# Nanobody design review: the C-methyltransferase UbiE

The surface under review lies on the ubiquinone/menaquinone biosynthesis C-methyltransferase UbiE from Eubacteriales. It consists mostly of loops and helices, takes in the N-terminus, and mixes aromatic side chains with acidic and basic ones.

Target sequence: MKVDVKKVKKHWNSVSDSDWYMSLRTDERILKIQENPALAFHPAVFELIKKYMGEVSGKYILLPSSRDNHAAFAFAIMGAKVTSADISERQLENAKTISDRIGLDIEFVCDNTMELEHIKDNVFDLVYTSNGTLSWIDDVTGMYKNIHRVLKNSGYSFMYDVHPFNRPFSGEAWSEPKIIKSYHDVMPDIHWRVQDIINANIMAGLSINELAELPAVDASFWFRHDELIRKSQDELVSINDWTKNPMSALPAWMVLVSKKVSVE

Starting nanobody (VHH, 120 residues): QWQLVESGGGLVQAGGSLRLSCTASGFTISDFHMGWYRQTAGNEREWVALIRSFGTEYYADSVKGRFTISRDNAKNTVYLQMNSLKPEDTAVYYCTATEHGEDRPGLEYWGQGTPVTVSS

In silico complex, binder last:
């Protein structure tokens, strides 16, 4: 199975101006991030960033697939030297407009997340791979080899994405869990298992520091946006109660923290 | 309330053709990867074909060149055109809808299935 890079680029260019992405770029949302950059992250992810990186001011940080760029903006607001990469020129253009308007110094690079061919070796203190990235990556080992390449010695790789344990379940699982496909399914859908992600880091020469398995922040994890606006408040509150949604007894998100081992 | 409903199954002679349809309600398929699986009695479900939200098509080796998956987003429907049918294509065919799991899990949704019988 192979991902058609030209179709992926065309797809993301076409959705960048969608109502959903434009709703993420409102002045109100950007102002909230300026006032509190922690809001760009899952709270537990932000704590892990502080634990391993301390202050990020002056640090070199790469986001190899930046999507809505909220994390890139947050890192830059906190004083980091940020490079934001994306295969979609339109996503980068939209992010650059915001960055310029609010005075952030972010380098935007059009690049393939799996190859990072326009990113120099040994530059970054941190590579932050945000949610929604891994489902587009058909060579996860190749991606982590390039993440290793661009990291400084002793630099960190953070991965934050949907936990693979959710993949075997049907869309009704929130009310009644039912396994409808194998966790090991060889279907051409991109369904990286926990072992695939961990082993890709190990094979790339990264040392695993911590794996964290995190709960959902709210009901938006379980429902599409158009479903959310139709749900009652009682339904939305109960969805994170495992006695009402058995899937909430399983981790929603996975974070993997790994380090480029120093050569001494 | 979302639902996937398959239709178009039935009995057909070997060498014949069928076109399966799967219509979604409660959601729009344009944001979904749509697929077909099949299952014979006593066996695991076998993947047959997938069409991604961005249009790329994939086929199992056993059906490549004979089956074609397509989507019509305006009708909220995915199709499986099955040509040059063989007795080993006899199965219950299931439609699926899958998300990639960007900001939420890429859960799969399944139809109830439509039986196809290919007689020799």
């Amino acid at each position: 199975m192979k991902v058609d890079v030209k179709k992926v680029k065309k797809h993301w260019n076409s959705v960048s101006d969608s109502d959903w992405y434009m709703s993420l770029r409102t002045d109100e949302r950007i102002l909230k991030i300026q006032e509190n950059p922690a809001l760009a992250f899952h709270p537990a992810v932000f704590e892990l960033i502080k634990k391993y990186m301390g202050e990020v001011s002056g640090k070199y940080i790469l986001l190899p697939s930046s999507r809505d760029n909220h994390a890139a903006f947050a890192f830059a607001i906190m004083g980091a030297k940020v490079t934001s990469a994306d295969i979609s020129e339109r996503q980068l253009e939209n992010a650059k407009t915001i960055s310029d308007r609010i005075g952030l110094d972010i380098e935007f690079v059009c690049d393939n997340t799996m190859e990072l061919e326009h990113i120099k070796d040994n530059v970054f203190d941190l590579v932050y791979t945000s949610n929604g990235t891994l489902s587009w990556i058909d060579d996860v080992t190749g991606m982590y080899k390039n993440i290793h390449r661009v990291l400084k010695n002793s630099g960190y790789s953070f991965m934050y994405d949907v936990h693979p344990f959710n993949r075997p379940f049907s869309g009704e699982a929130w009310s009644e869990p039912k396994i409808i496909k194998s966790y090991h399914d060889v279907m051409p859908d991109i369904h990286w298992r926990v072992q695939d992600i961990i082993n890709a880091n190990i094979m790339a020469g990264l040392s695993i520091n911590e794996l964290a398995e995190l709960p959902a922040v709210d009901a938006s994890f379980w429902f599409r946006h158009d479903e959310l606006i139709r749900k009652s408040q009682d339904e939305l509150v109960s969805i994170n109660d495992w006695t009402k949604n058995p899937m909430s007894a399983l981790p929603a998100w996975m974070v993997l923290v790994s380090k480029k081992v120093s050569v001494e | 309330q979302w639902q996937l409903v398959e239709s178009g199954g039935g009995l057909v002679q070997a060498g014949g053709s069928l076109r399966l349809s799967c219509t979604a309600s409660g959601f729009t398929i344009s944001d979904f990867h749509m697929g077909w699986y099949r299952q014979t009695a006593g066996n695991e479900r076998e993947w047959v074909a997938l069409i991604r939200s961005f249009g790329t098509e994939y086929y199992a080796d056993s059906v490549k060149g004979r089956f074609t998956i397509s989507r019509d987003n305006a009708k909220n429907t995915v199709y499986l055109q099955m040509n040059s049918l063989k007795p080993e294509d006899t199965a219950v065919y299931y439609c699926t809808a899958t998300e990639h799991g960007e900001d939420r899990p890429g859960l799969e949704y399944w139809g109830q299935g439509t039986p196809v019988t290919v007689s020799s």

All structures are modeled, and every verdict on binding is a prediction drawn from them, not a measurement. Numbering is sequential along each chain. Substitutions are always in the binder, and each variant is built from and compared with the template, the best design so far.

## 1. E99D/G106P

E99D/G106P is likely neutral for binding relative to the starting design, which remains the template. Within CDR3, one substitution shortens an acidic side chain and the other stiffens the backbone. Neither design settles into a reliable position on the target, so there are no contacts to compare.

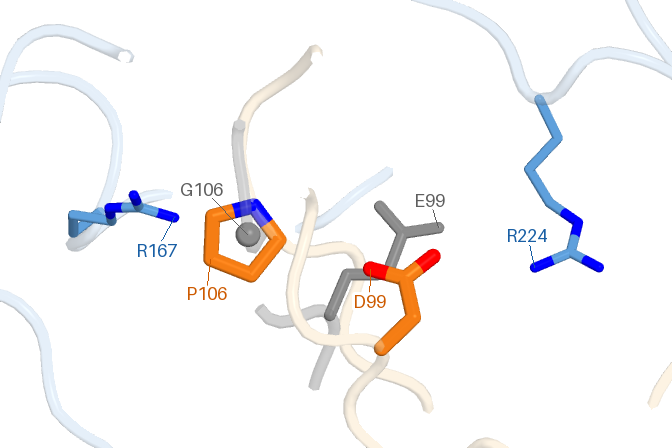
G106P and E99D with target R167 and R224, showing old side chains in gray, new ones in orange and target residues in blue. Each close-up shows one of several predicted models, with close polar atoms joined by dashes; a bond that most other predictions lack is treated as absent in the text.

## 2. F54D/E99D

Predicted binding stays about level with F54D/E99D, and the template is unchanged. CDR2 trades an aromatic ring for a small acid, while the CDR3 glutamate is again shortened. The binder's placement is still too uncertain to show what either position prefers.

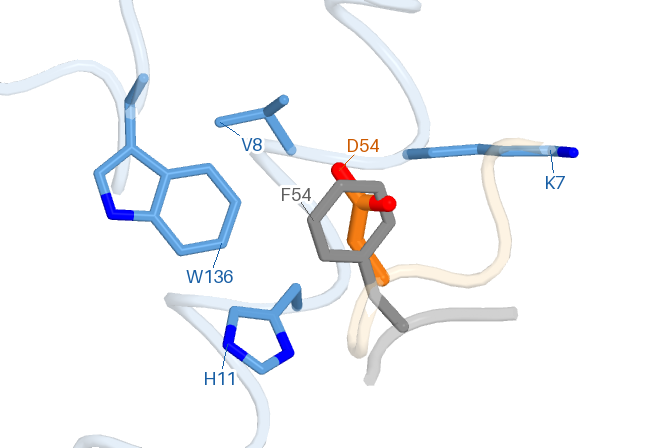
F54D with target K7, V8, H11 and W136.

## 3. R52S/E99K/H100F

The R52S/E99K/H100F change seems to hurt predicted binding and is dropped. It removes a positive charge from CDR2, reverses a charge in CDR3 and replaces the neighboring histidine with a nonpolar ring. Without a dependable complex before or after, the cause is unresolved.

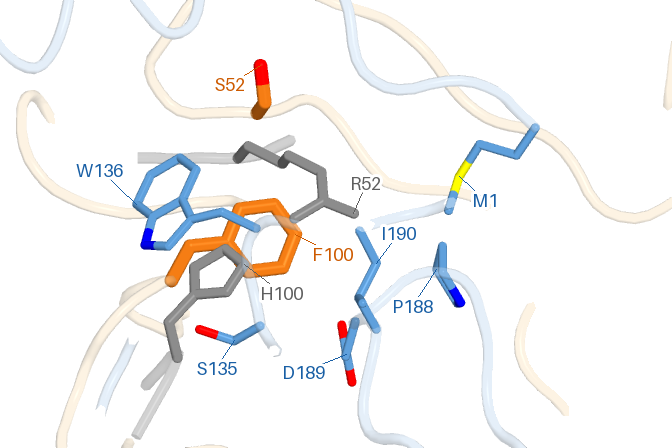
H100F and R52S with target S135, W136, P188, D189 and I190.

## 4. T56M/P105R

T56M/P105R is predicted to benefit binding and becomes the template. The binder now takes up a credible position on the target. In CDR2, M56 lies against target V3, D4 and K7 near the N-terminus. In CDR3, R105 rests against target N166, F221 and W222 and hydrogen-bonds to the backbone of target F169 and S170, while its own backbone pairs with that of target F221.

Arginine plausibly suits this spot because it can lie along aromatic rings while donating hydrogen bonds, whereas proline has no donor. The substitutions arrive together, however, so neither takes sole credit.

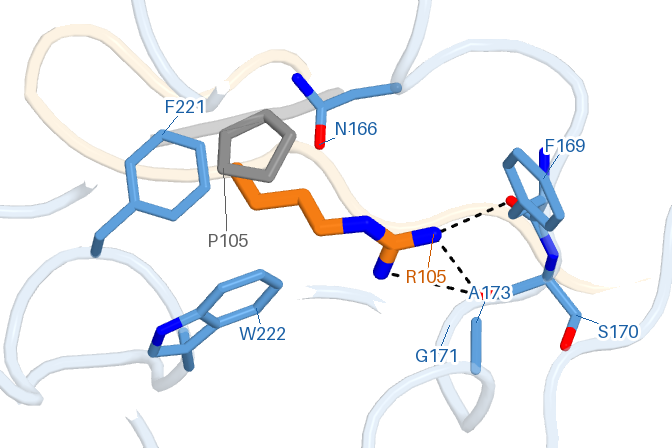
P105R with target N166, F169, S170, F221 and W222.

## 5. H33N

Modeled binding rises with H33N, which is carried forward. In CDR1, H33 only grazes target D189, whereas N33 hydrogen-bonds to it. The smaller amide probably presents its donor to the carboxylate at a better distance or angle.

CDR3 adjusts as well. R105 adds a hydrogen bond to the backbone of target G171. Binder D103 leaves target W20 and hydrogen-bonds to target N131, though it also nears the like charge of target D68. Some of the benefit may therefore be indirect.

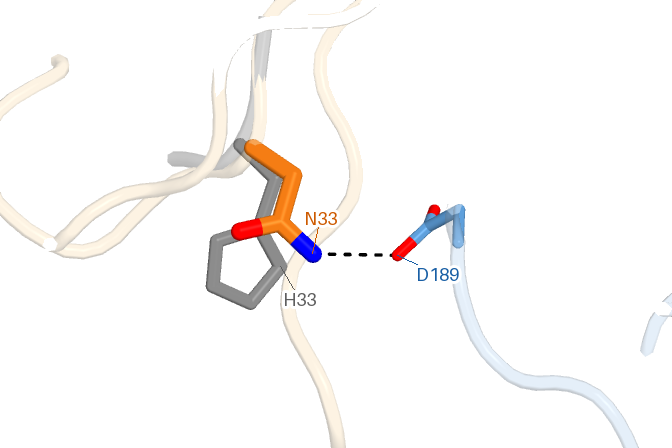
H33N with target D189.

## 6. G55Q/Y109H

G55Q/Y109H appears to weaken predicted binding and is not kept. In CDR2, Q55 merely brushes target K7, as the glycine does. In CDR3, Y109 skims target G171, E172 and R224, and H109 keeps only the light touch on E172. Elsewhere, binder D103 loses its hydrogen bond to target N131 and moves away from target D68. These marginal contacts do not reveal which substitution is responsible.

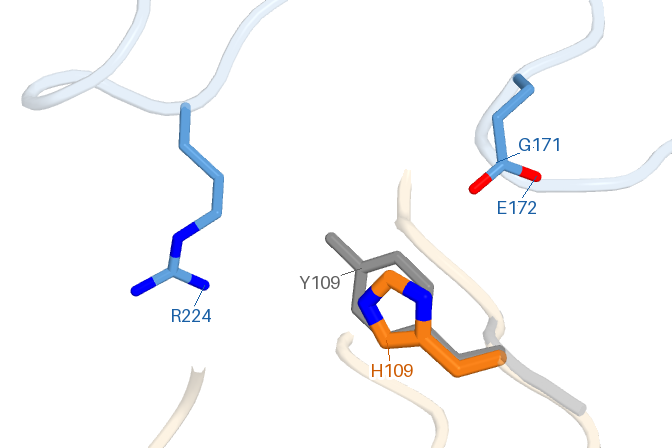
Y109H with target G171, E172 and R224.

## 7. E99D/E102P/R105P

E99D/E102P/R105P, all in CDR3, is likely detrimental to binding, so the template stands. Position 99 stays in faint contact with target R224. E102 has a salt bridge to target R67 and a hydrogen bond to target Y21, which P102 exchanges for packing against target W20 and R67. P105 still meets target N166 and F221, but loses target W222 and the arginine's hydrogen bonds to the target backbone.

The lost network at 105 is a plausible cause, though it is not isolated. New contacts from binder R52, M56 and H100 evidently do not compensate.

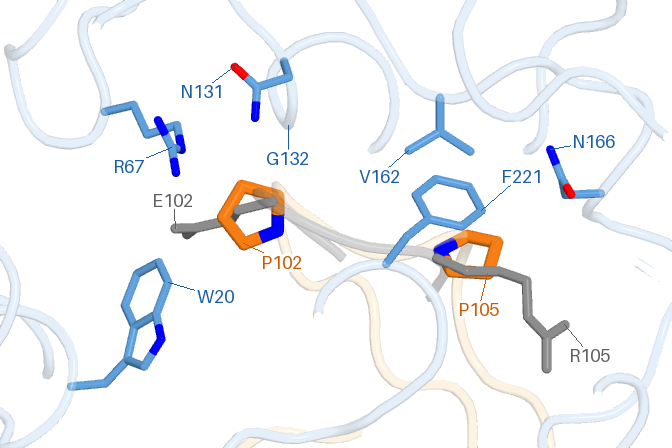
R105P and E102P with target W20, R67, N131, N166 and F221.

## 8. R52F/E108S/Y109K

Computed binding drops with R52F/E108S/Y109K, and the variant is set aside. In CDR2, F52 settles against target W136, where the arginine makes only glancing contact. In CDR3, E108 forms salt bridges with target R167 and K181, lies against target I180 and pairs with the backbone of target G171. S108 hardly reaches the target, and K109 finds no lasting partner.

Binder R105 also loses its hydrogen bonds to target G171 and F221. Removing an acid and adding a lysine beside basic target residues probably outweighs the new aromatic packing.

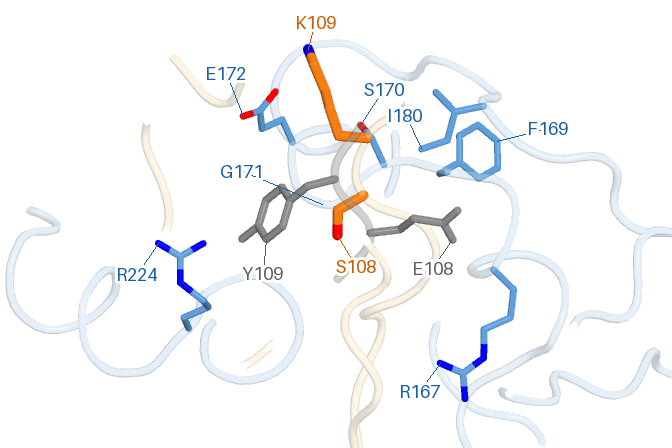
E108S and Y109K with target R167, G171, E172, I180 and R224.

## 9. F54Y/Y58F

The F54Y/Y58F change seems to help modeled binding and joins the template. One CDR2 ring gains a hydroxyl and another loses one. Y54 keeps the phenylalanine's contacts with target K7, V8 and W136 and extends to target H11. F58 stays on target P188 but, in this model, lets go of target M1.

Elsewhere, binder R105 gains a hydrogen bond to the backbone of target N166, while binder E108 loses its pairing with target G171. Fuller coverage of the target's N-terminal helix may explain the gain, although neither substitution is tested alone.

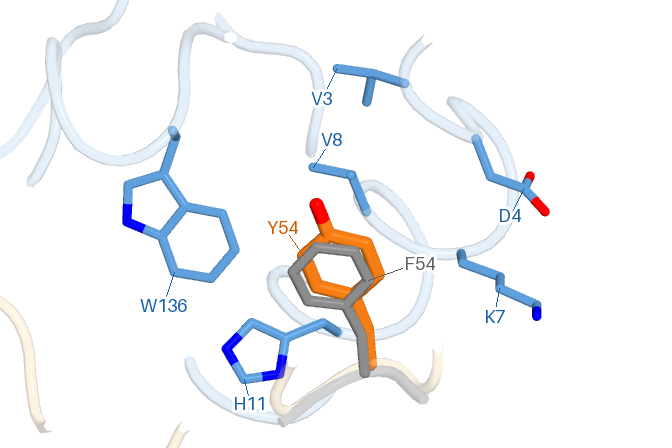
F54Y with target K7, V8, H11 and W136.

## 10. G101A/E102P/G106P

G101A/E102P/G106P is expected to favor binding and becomes the template. A101 lightly touches target V162, and P106 brushes target V162 and N166, where G106 has no stable contact. P102 gives up the glutamate's bonds to target R67 and Y21 but keeps the backbone hydrogen bond to target N131. Binder E108 regains its pairing with target G171, while approaching the like charge of target D189.

The contacts do not explain the improvement. Replacing glycines and adding prolines may stiffen CDR3 in a shape that fits the site. E102P and G106P each appear earlier without a gain, so their value may depend on the surrounding sequence.

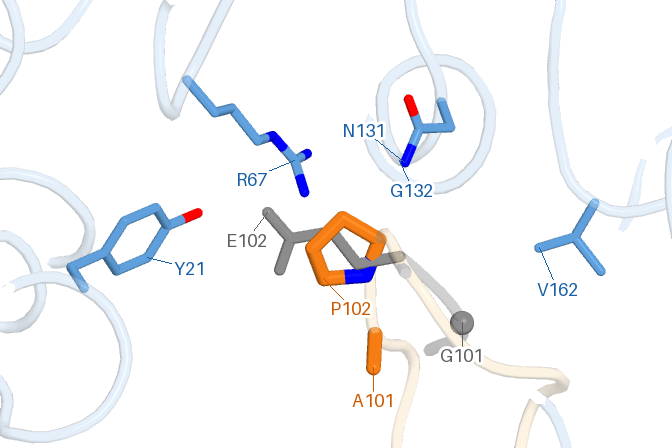
E102P and G101A with target Y21, R67, N131, G132 and V162.

## 11. G55D/F58W/E99Q

Predicted binding falls with G55D/F58W/E99Q, leaving the template as it is. D55 only grazes target K7. F58, which in this template lies against target M1 and P188, gives way to a larger ring that meets target V3 and M187 instead. Neutral Q99 loses the salt bridge that E99 now makes with target R224, and the template's bridge from binder R52 to target D138 also disappears. Lost charge pairing, the displaced ring and the loss of glycine could each contribute.

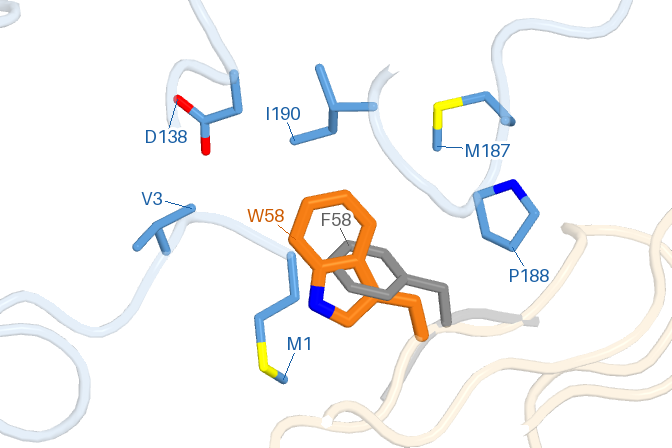
F58W with target M1, V3, M187 and P188.

## 12. H100Y/P102D

H100Y/P102D looks harmful to modeled binding and is discarded. In CDR3, H100 sits against target S135 and H191 and hydrogen-bonds to target D189. Y100 loses target H191 but adds hydrogen bonds to target R167 and the backbone of target I190. D102 restores a salt bridge to target R67, at the price of lying near target D68.

The added polar contacts thus bring no net benefit. Charge repulsion, a looser loop without proline, or the bulk of tyrosine may offset them.

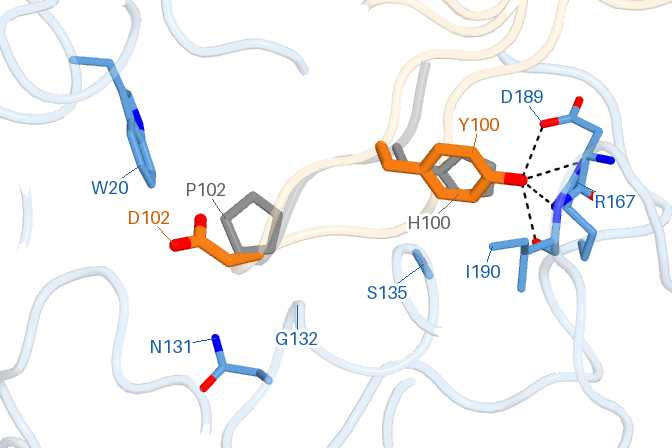
P102D and H100Y with target W20, N131, S135, R167, D189 and I190.

## 13. L50R/R105G

L50R/R105G is likely unfavorable for binding relative to the template and is not adopted. In CDR2, L50 rests on target P188 and D189. R50 forms a salt bridge with that aspartate but brings its charge close to target K181. G105 keeps the backbone pairing with target F221 and bonds to target R167, yet loses all the arginine's side-chain contacts.

The bridge from binder R52 to target D138 is lost too. Together with variant 7, this suggests that the R105 side chain matters, although both variants carry other substitutions.

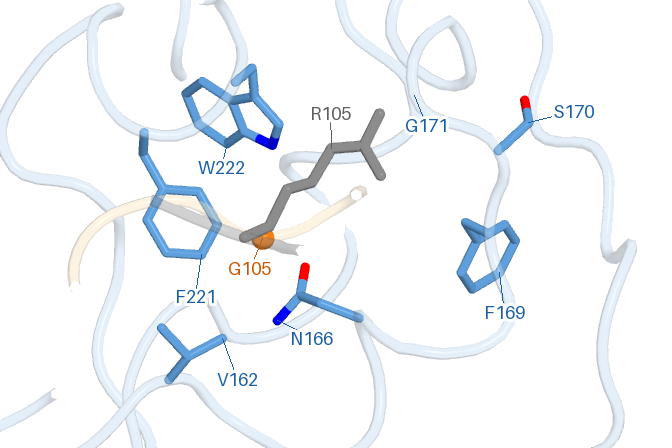
R105G with target N166, S170, G171, F221 and W222.

## 14. G55Q

Predicted binding drops sharply with G55Q alone, and the template is retained. Both residues barely reach target K7, so local contacts do not account for the loss. Farther away, binder H100 loses its hydrogen bond to target D189, and binder E108 moves away from that aspartate.

Glycine may permit a CDR2 backbone shape that larger residues disturb. This inference fits variants 6 and 11, which also replace G55 and fare worse.

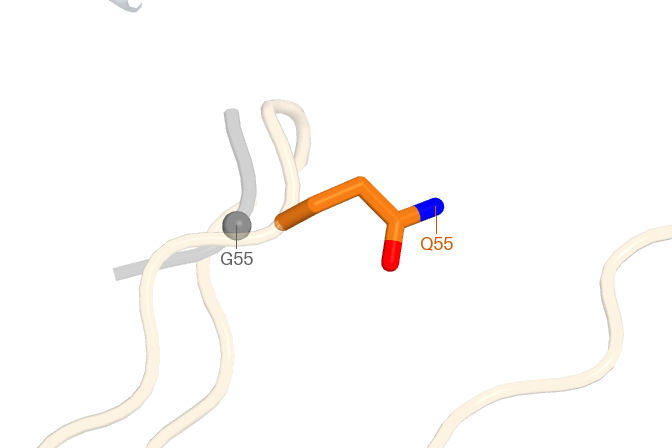
G55Q, with no target residue near enough to be drawn.

## The resulting design and what the target favors

The best design overall is variant 10, which carries H33N/F54Y/T56M/Y58F/G101A/E102P/P105R/G106P. It is predicted to bind far better than the starting nanobody, with moderate confidence in the modeled interface.

Final sequence: QWQLVESGGGLVQAGGSLRLSCTASGFTISDFNMGWYRQTAGNEREWVALIRSYGMEFYADSVKGRFTISRDNAKNTVYLQMNSLKPEDTAVYYCTATEHAPDRRPLEYWGQGTPVTVSS

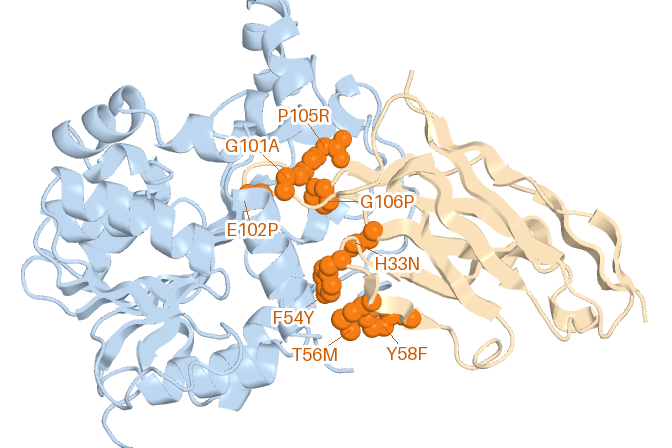
The whole final complex, with the target in pale blue, the binder in pale orange and side chains that differ from the start as orange spheres.

The predictions favor a CDR3 with arginine at 105, long enough to lie against target F221 and W222 while hydrogen-bonding to the backbone of target S170 and G171. Binder R104 covers the target stretch from F221 to R224. Around target D189, the models favor compact hydrogen-bond donors: binder N33, T98 and H100. Of these, N33 has the clearest support, because it is tested alone.

In CDR2, the favored side chains are aromatic or nonpolar, with Y54 and M56 on the target's N-terminal segment, and L50 and F58 joining framework W47 on target P188. Charge pairs complete the interface, linking binder R52, E99 and E108 to target D138, R224 and K181 respectively. Binder A101, P102 and P106 are favored as a set, probably for loop shape.

The predictions argue most strongly against replacing G55, particularly with glutamine. On the less direct evidence of combined substitutions, they also discourage removing R105, neutralizing E99 or E108, enlarging the rings at 58 and 100, and adding a salt bridge at 50 or 102 that puts the new charge beside a like one.